# A minibinder against a Streptomyces ArsR-type protein

The surface covered by this 92-residue minibinder is a largely helical, hydrophobic face of an HTH arsR-type domain-containing protein from Streptomyces. All structures and effects on binding are computed estimates, not measurements.

Target sequence: MSGRADSGTGRVIRPGAAVPGDDLQVFLKALTSGTRQKLFAHFADGEELTVGEVAERAGLGPSTTSEHLAVLRRGGLLQSTRSGKLVRYRADREGIAELLGQLHTYLLAPSAPEPEDIPPAHG

Starting binder sequence: SAEIRRLIREISDFARRLERGEPVSEEEFRRLLRRGVEVIEEYEPDPELVRKFKEVSEVAGSREVLERPEARRGLLIFLASMLMFLMAAAQQ

Predicted starting complex, target first:
Amino acid sequence: MSGRADSGTGRVIRPGAAVPGDDLQVFLKALTSGTRQKLFAHFADGEELTVGEVAERAGLGPSTTSEHLAVLRRGGLLQSTRSGKLVRYRADREGIAELLGQLHTYLLAPSAPEPEDIPPAHG
Amino acid sequence: SAEIRRLIREISDFARRLERGEPVSEEEFRRLLRRGVEVIEEYEPDPELVRKFKEVSEVAGSREVLERPEARRGLLIFLASMLMFLMAAAQQ
């Protein structure tokens, strides 16, 4: 049953469903680097690693590594804890599961195909 | 594991075709998603995360979703997330 995009007045389903929400967009951005994909693999077994440990395993400089890990954290793939001057990263499995839940909702959408009678986009 | 690495290559190729808007096979997609979920279920210790991969995979594999242009970016997000976990599994 397609074609339920317009529910009329009262409860408006907004066409913003044409793109995923901001959290999913930041998640995707974090994923779209081959380097970051390889870095993430070091955390998949639940390991908790410092920037230095990741840099050593990846053969990258510490500054470059730190930047990539921060992008992964912002995207919801990693979480960090601070102990003094030391920052340790680990996979954020709960956060990833939540983002997959958001993705599930997005794909099932109330974001049905565009209705034919959406008014022309005109200023 | 050579089998998982082959799966990674197949999914990556499918994702590139999807991103470029090229015609893609619904049957191929469902097969790749099923194989991906099977590997993730074997290696991923968090059952809630496995359940989410299964749930999204079922929706993503439908013809209705695969053919919607607005779903393409969400499908790419899903495939990228699956690839990340498959790469981790391949290291074991």

Binder helix 3 lies along the target's R93 to L108 stretch, while helix 5 crosses target F27, L31, F40 and L103. Each trial alters the best design so far, called the template.

## Trial 1

The predicted effect of L to F at position 49 is to reduce binding relative to the template. In helix 3, the leucine rests against target R93, I96 and A97. The ring trades R93 for L100, and binder K52 loses A97, suggesting that the site suits a smaller aliphatic group.

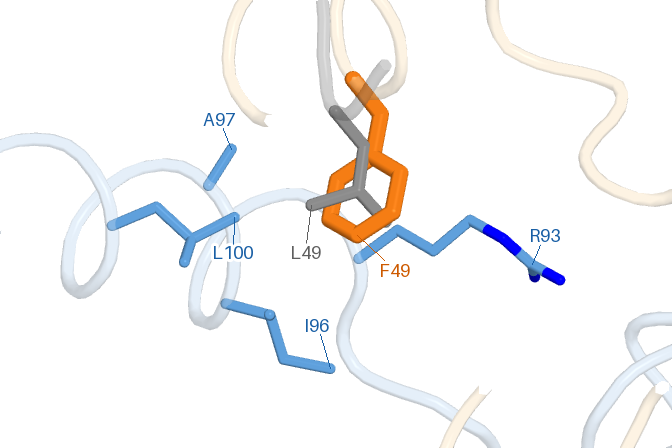
L to F at position 49 beside target R93, I96, A97 and L100, with the old side chain gray, the new orange and the target blue. Dashes in these pictures mark polar contacts in a single prediction; the description keeps to bonds found in a majority of the models.

## Trial 2

Introduced together, V to A at position 56 and A to K at position 71 severely compromise predicted affinity. Alanine gives up valine's packing against target L100, L103 and H104. The lysine, in helix 5, hydrogen-bonds to the backbone of target Y106 and A109, but binder R68 and L75 lose L107. The new bonds apparently cannot offset these losses.

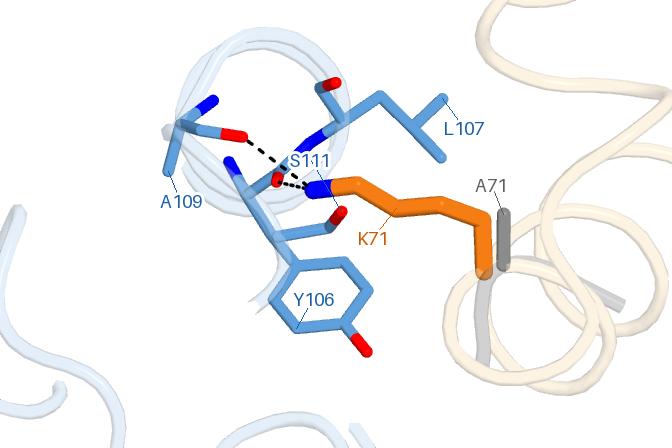
A to K at position 71, with target Y106, L107 and A109.

## Trial 3

The binder carrying E to Q at position 70 is predicted to outperform the template, and replaces it. This helix 5 residue keeps its backbone hydrogen bond to target Y106 but leaves A18, and binder R73 loses L28. These contacts do not explain the gain; removing a negative charge near the target's acidic tail may.

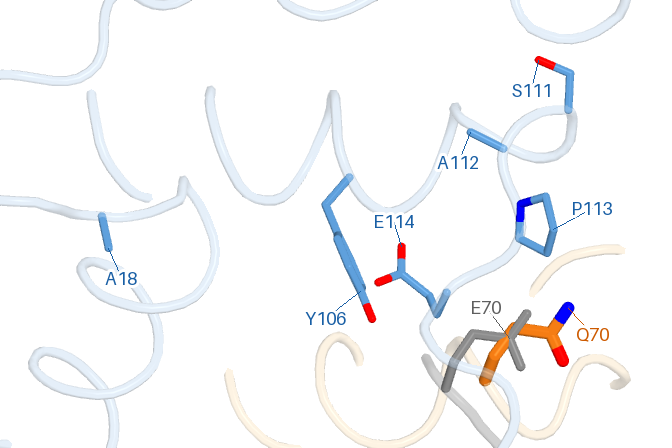
E to Q at position 70, with target A18, Y106 and E114.

## Trial 4

K to Q at position 52 is expected to make a looser binder than the template. Both side chains lie against target A97 and L100, and glutamine adds a hydrogen bond to the G101 backbone. Binder P45 loses R93, however, and lysine's positive charge may be worth more than the added bond.

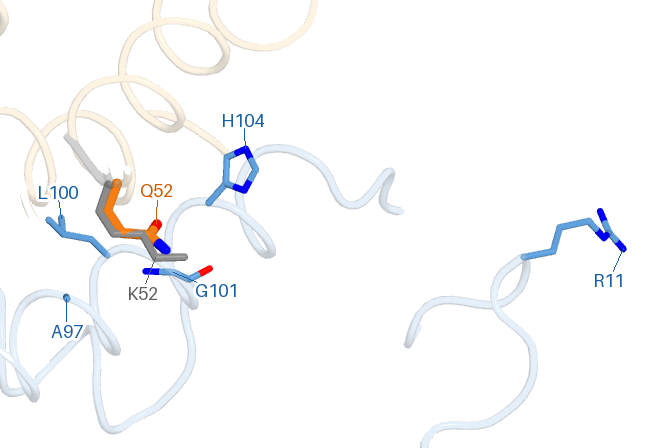
K to Q at position 52, with target A97, L100 and G101.

## Trial 5

V to F at position 59 with A to L at position 71, against the template: a large predicted advantage to the template. The leucine gains packing on target Y106 and L107, but the ring loses valine's contact with H104, and binder V56 leaves L100 and L103. The added bulk may lift helix 3 away.

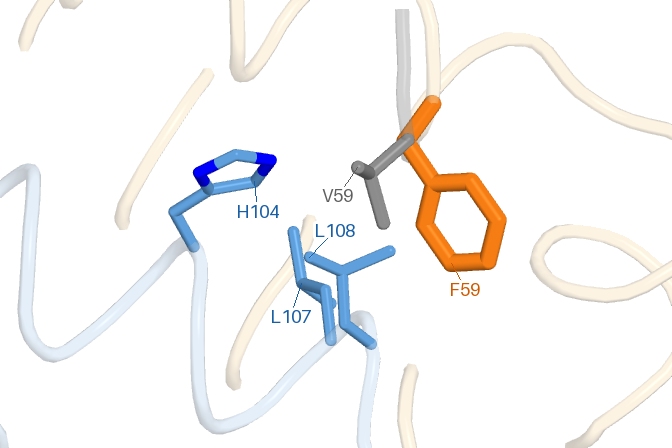
V to F at position 59, with target H104, L107 and L108.

## Trial 6

The modelled effect of V to I at position 56 with A to W at position 60 is to reduce binding sharply. Tryptophan covers target L107, which alanine only grazes, but isoleucine misses L103. Binder V59 also loses H104, and L75 loses L107. Either enlargement could be crowding a close fit between helices.

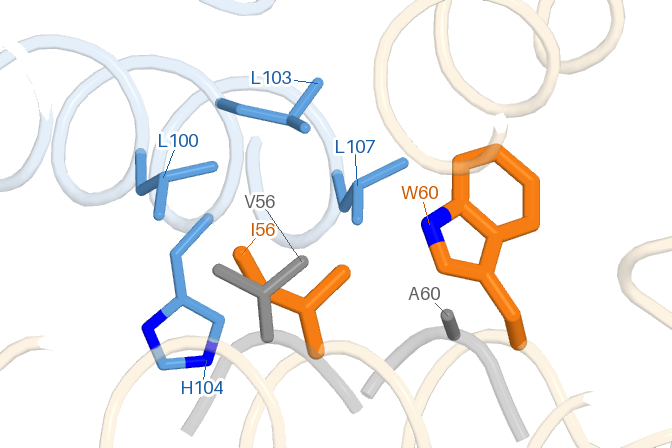
V to I at position 56 and A to W at position 60, with target L100, L103, H104 and L107.

## Trial 7

P to D at position 45 and R to T at position 73 together compromise predicted affinity. The loop proline leans on target R93, whereas aspartate, despite its complementary charge, finds no stable partner. In helix 5, threonine exchanges arginine's faint touch on target Q25 for packing against P20. Either change could be responsible.

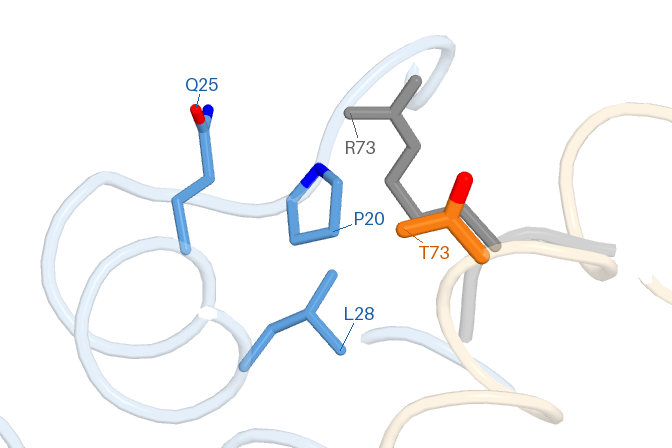
R to T at position 73, with target P20, Q25 and L28.

## Trial 8

The binder carrying E to A at position 55 and I to R at position 77 is predicted to underperform the template by far. Alanine settles against target H104, but arginine abandons isoleucine's cluster of target L24, F27, L28 and L103. The pose shifts, and it instead bonds to the tail at P115, E116 and D117. The hydrophobic site probably cannot accommodate a charge.

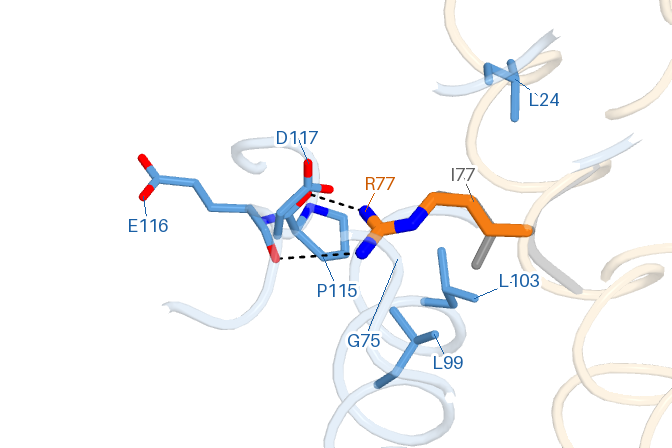
I to R at position 77, the old binder laid onto the new pose, with target L24, L103 and D117.

## Trial 9

D to P at position 46 and R to Q at position 68 are expected to make a much looser binder. In the template, these loop residues respectively touch target R93 and hydrogen-bond to the L107 backbone. The variant has no reliable placement, so its contacts cannot be read. Proline may distort one loop, or glutamine may fall short in the other.

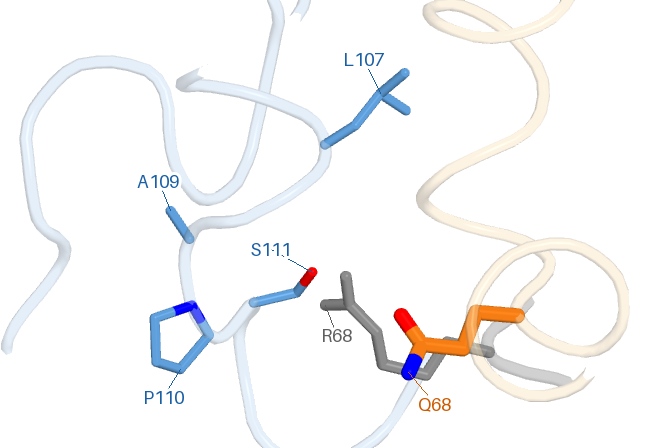
R to Q at position 68, with target L107, A109 and P110.

## Trial 10

K to E at position 52 with F to W at position 78, against the template: predicted binding strongly favors the template. The original lysine meets target A97 and L100, and the phenylalanine of helix 5 meets L100 and L103. No trustworthy complex emerges. Charge reversal near target E98 and an oversized ring are both plausible causes.

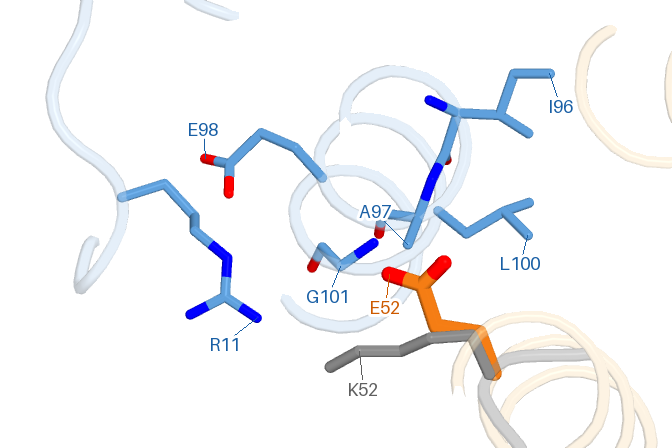
K to E at position 52, laid onto the earlier design's pose, with target A97, E98 and L100.

## Trial 11

The predicted effect of M to R at position 87 with Q to A at position 91 is to improve binding, and both enter the template. Near the end of helix 5, arginine preserves methionine's packing on target Q37 and adds a hydrogen bond to it. Alanine largely withdraws from target A41. The new bond is a plausible benefit, though neither change is tested alone.

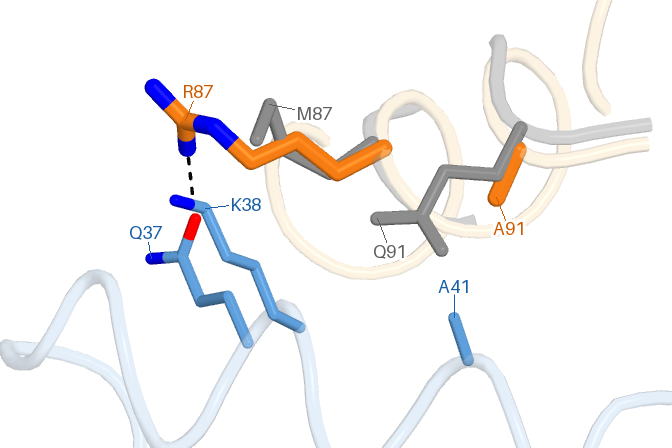
M to R at position 87 and Q to A at position 91, with target Q37, K38 and A41.

## Trial 12

Introduced together, R to T at position 73 and M to W at position 84 greatly compromise predicted affinity. Threonine keeps target P20. Tryptophan extends methionine's pocket of target L31, Q37, F40 and L77 to A30, R36 and L72, and hydrogen-bonds to the L31 backbone. Yet binder L75, F85 and A88 lose contacts, as though the ring props helix 5 away.

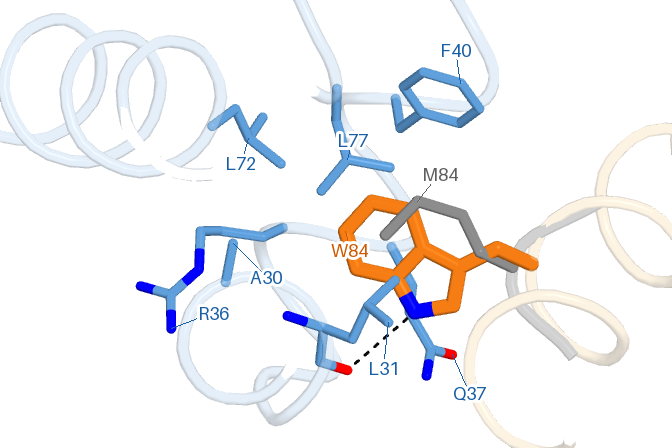
M to W at position 84, with target L31, Q37, F40 and L77.

## Trial 13

The binder carrying E to D at position 44 and L to I at position 75 is predicted to underperform the template. The shorter loop acid keeps its salt bridge to target R93 but no longer packs against it. In helix 5, isoleucine only brushes target L107, which leucine covers. Both changes appear to sacrifice reach.

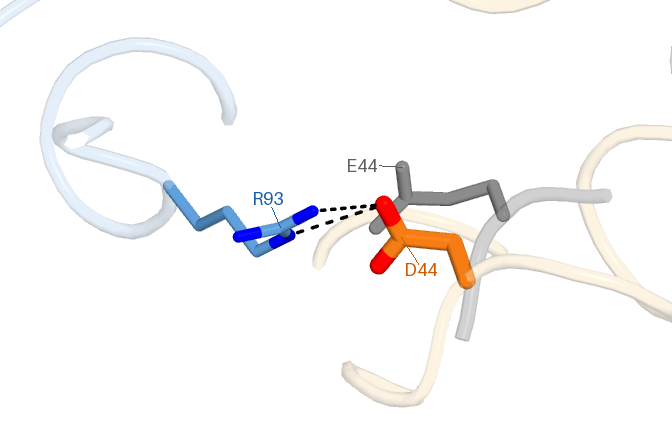
E to D at position 44, with target R93.

## Trial 14

M to Y at position 84 and Q to N at position 92 are expected to loosen binding greatly, and the variant cannot be placed with confidence. The terminal glutamine only skims target A44 and D45, so suspicion falls on the pocket at position 84, where a rigid ring may fit worse than flexible methionine.

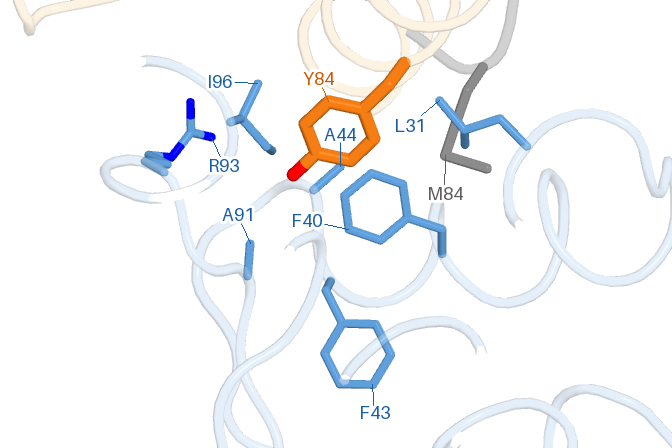
M to Y at position 84, with target L31, F40 and I96.

## Trial 15

R to E at position 5 with L to I at position 83, against the template: predicted advantage to the variant, which becomes the template. Position 5, in helix 1, has no lasting target contact either way. Isoleucine newly grazes target Q37, and binder S81 gains L31. Helix 5 may seat better, but the contacts explain little.

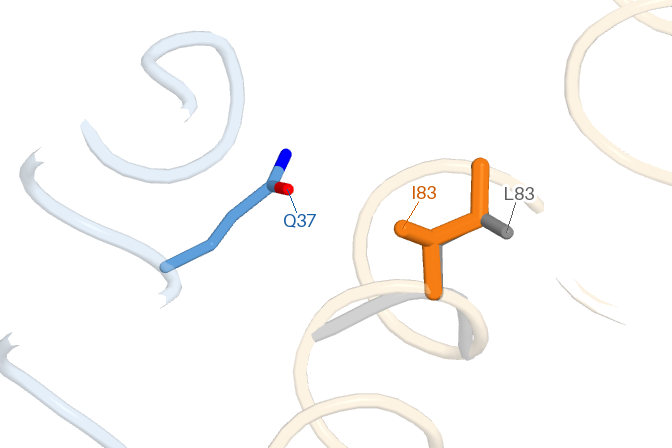
L to I at position 83, with target Q37.

## Trial 16

L to F at position 76 with A to L at position 80 does essentially nothing to predicted binding, so the template stays. The ring firms up a marginal contact with target L28, and leucine meets L31 as alanine does, while binder V56 loses L103. This flank of helix 5 seems to tolerate bulk without rewarding it.

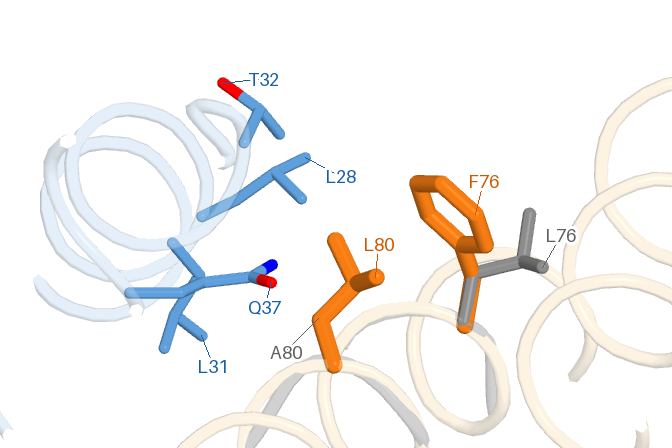
L to F at position 76 and A to L at position 80, with target L28 and L31.

## Trial 17

Introduced alone, S to N at position 81 severely compromises predicted affinity. Serine tucks against target F27 and L31, whereas asparagine loses both and only grazes L77, I96, L99 and L100. Binder R73 and I77 also lose P20. A larger polar amide probably finds neither room nor bonding partners here.

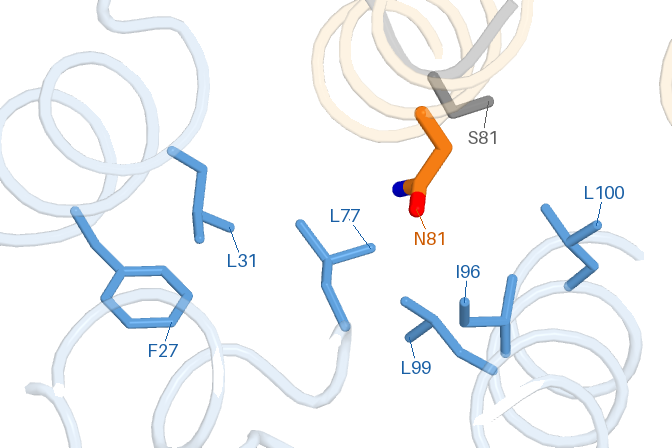
S to N at position 81, with target F27, L31, I96 and L100.

## What the target wants from a binder

The best design combines the changes from trials 3, 11 and 15. Its interface is confidently modelled, and its predicted binding is far better than the starting binder's.

Final binder sequence: SAEIERLIREISDFARRLERGEPVSEEEFRRLLRRGVEVIEEYEPDPELVRKFKEVSEVAGSREVLERPQARRGLLIFLASMIMFLRAAAAQ

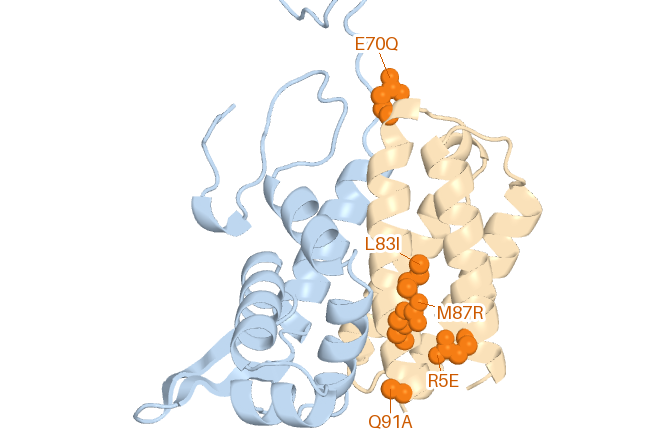
The final complex, target pale blue and binder pale orange, with side chains that differ from the start as orange spheres.

The predictions favor a closely fitted hydrophobic core. Along the target's R93 to L108 helix, that means moderate aliphatic side chains at binder L49, V56, V59 and L75, alongside the ring of F78. Against target F27, L31 and F40, they favor hydrophobic I77, small S81 and flexible M84.

At the rim, they favor long polar side chains on the binder: E44 paired with target R93, K52 lying over A97 and L100, R68 reaching the L107 backbone, neutral Q70 near the tail, and R87 bonded to Q37.

They disfavor aromatic replacements at binder positions 49, 59 and 84, a charge at 77 and a larger amide at 81, although of these only 49 and 81 are tested alone. An added contact appears to be of little use when it displaces those around it.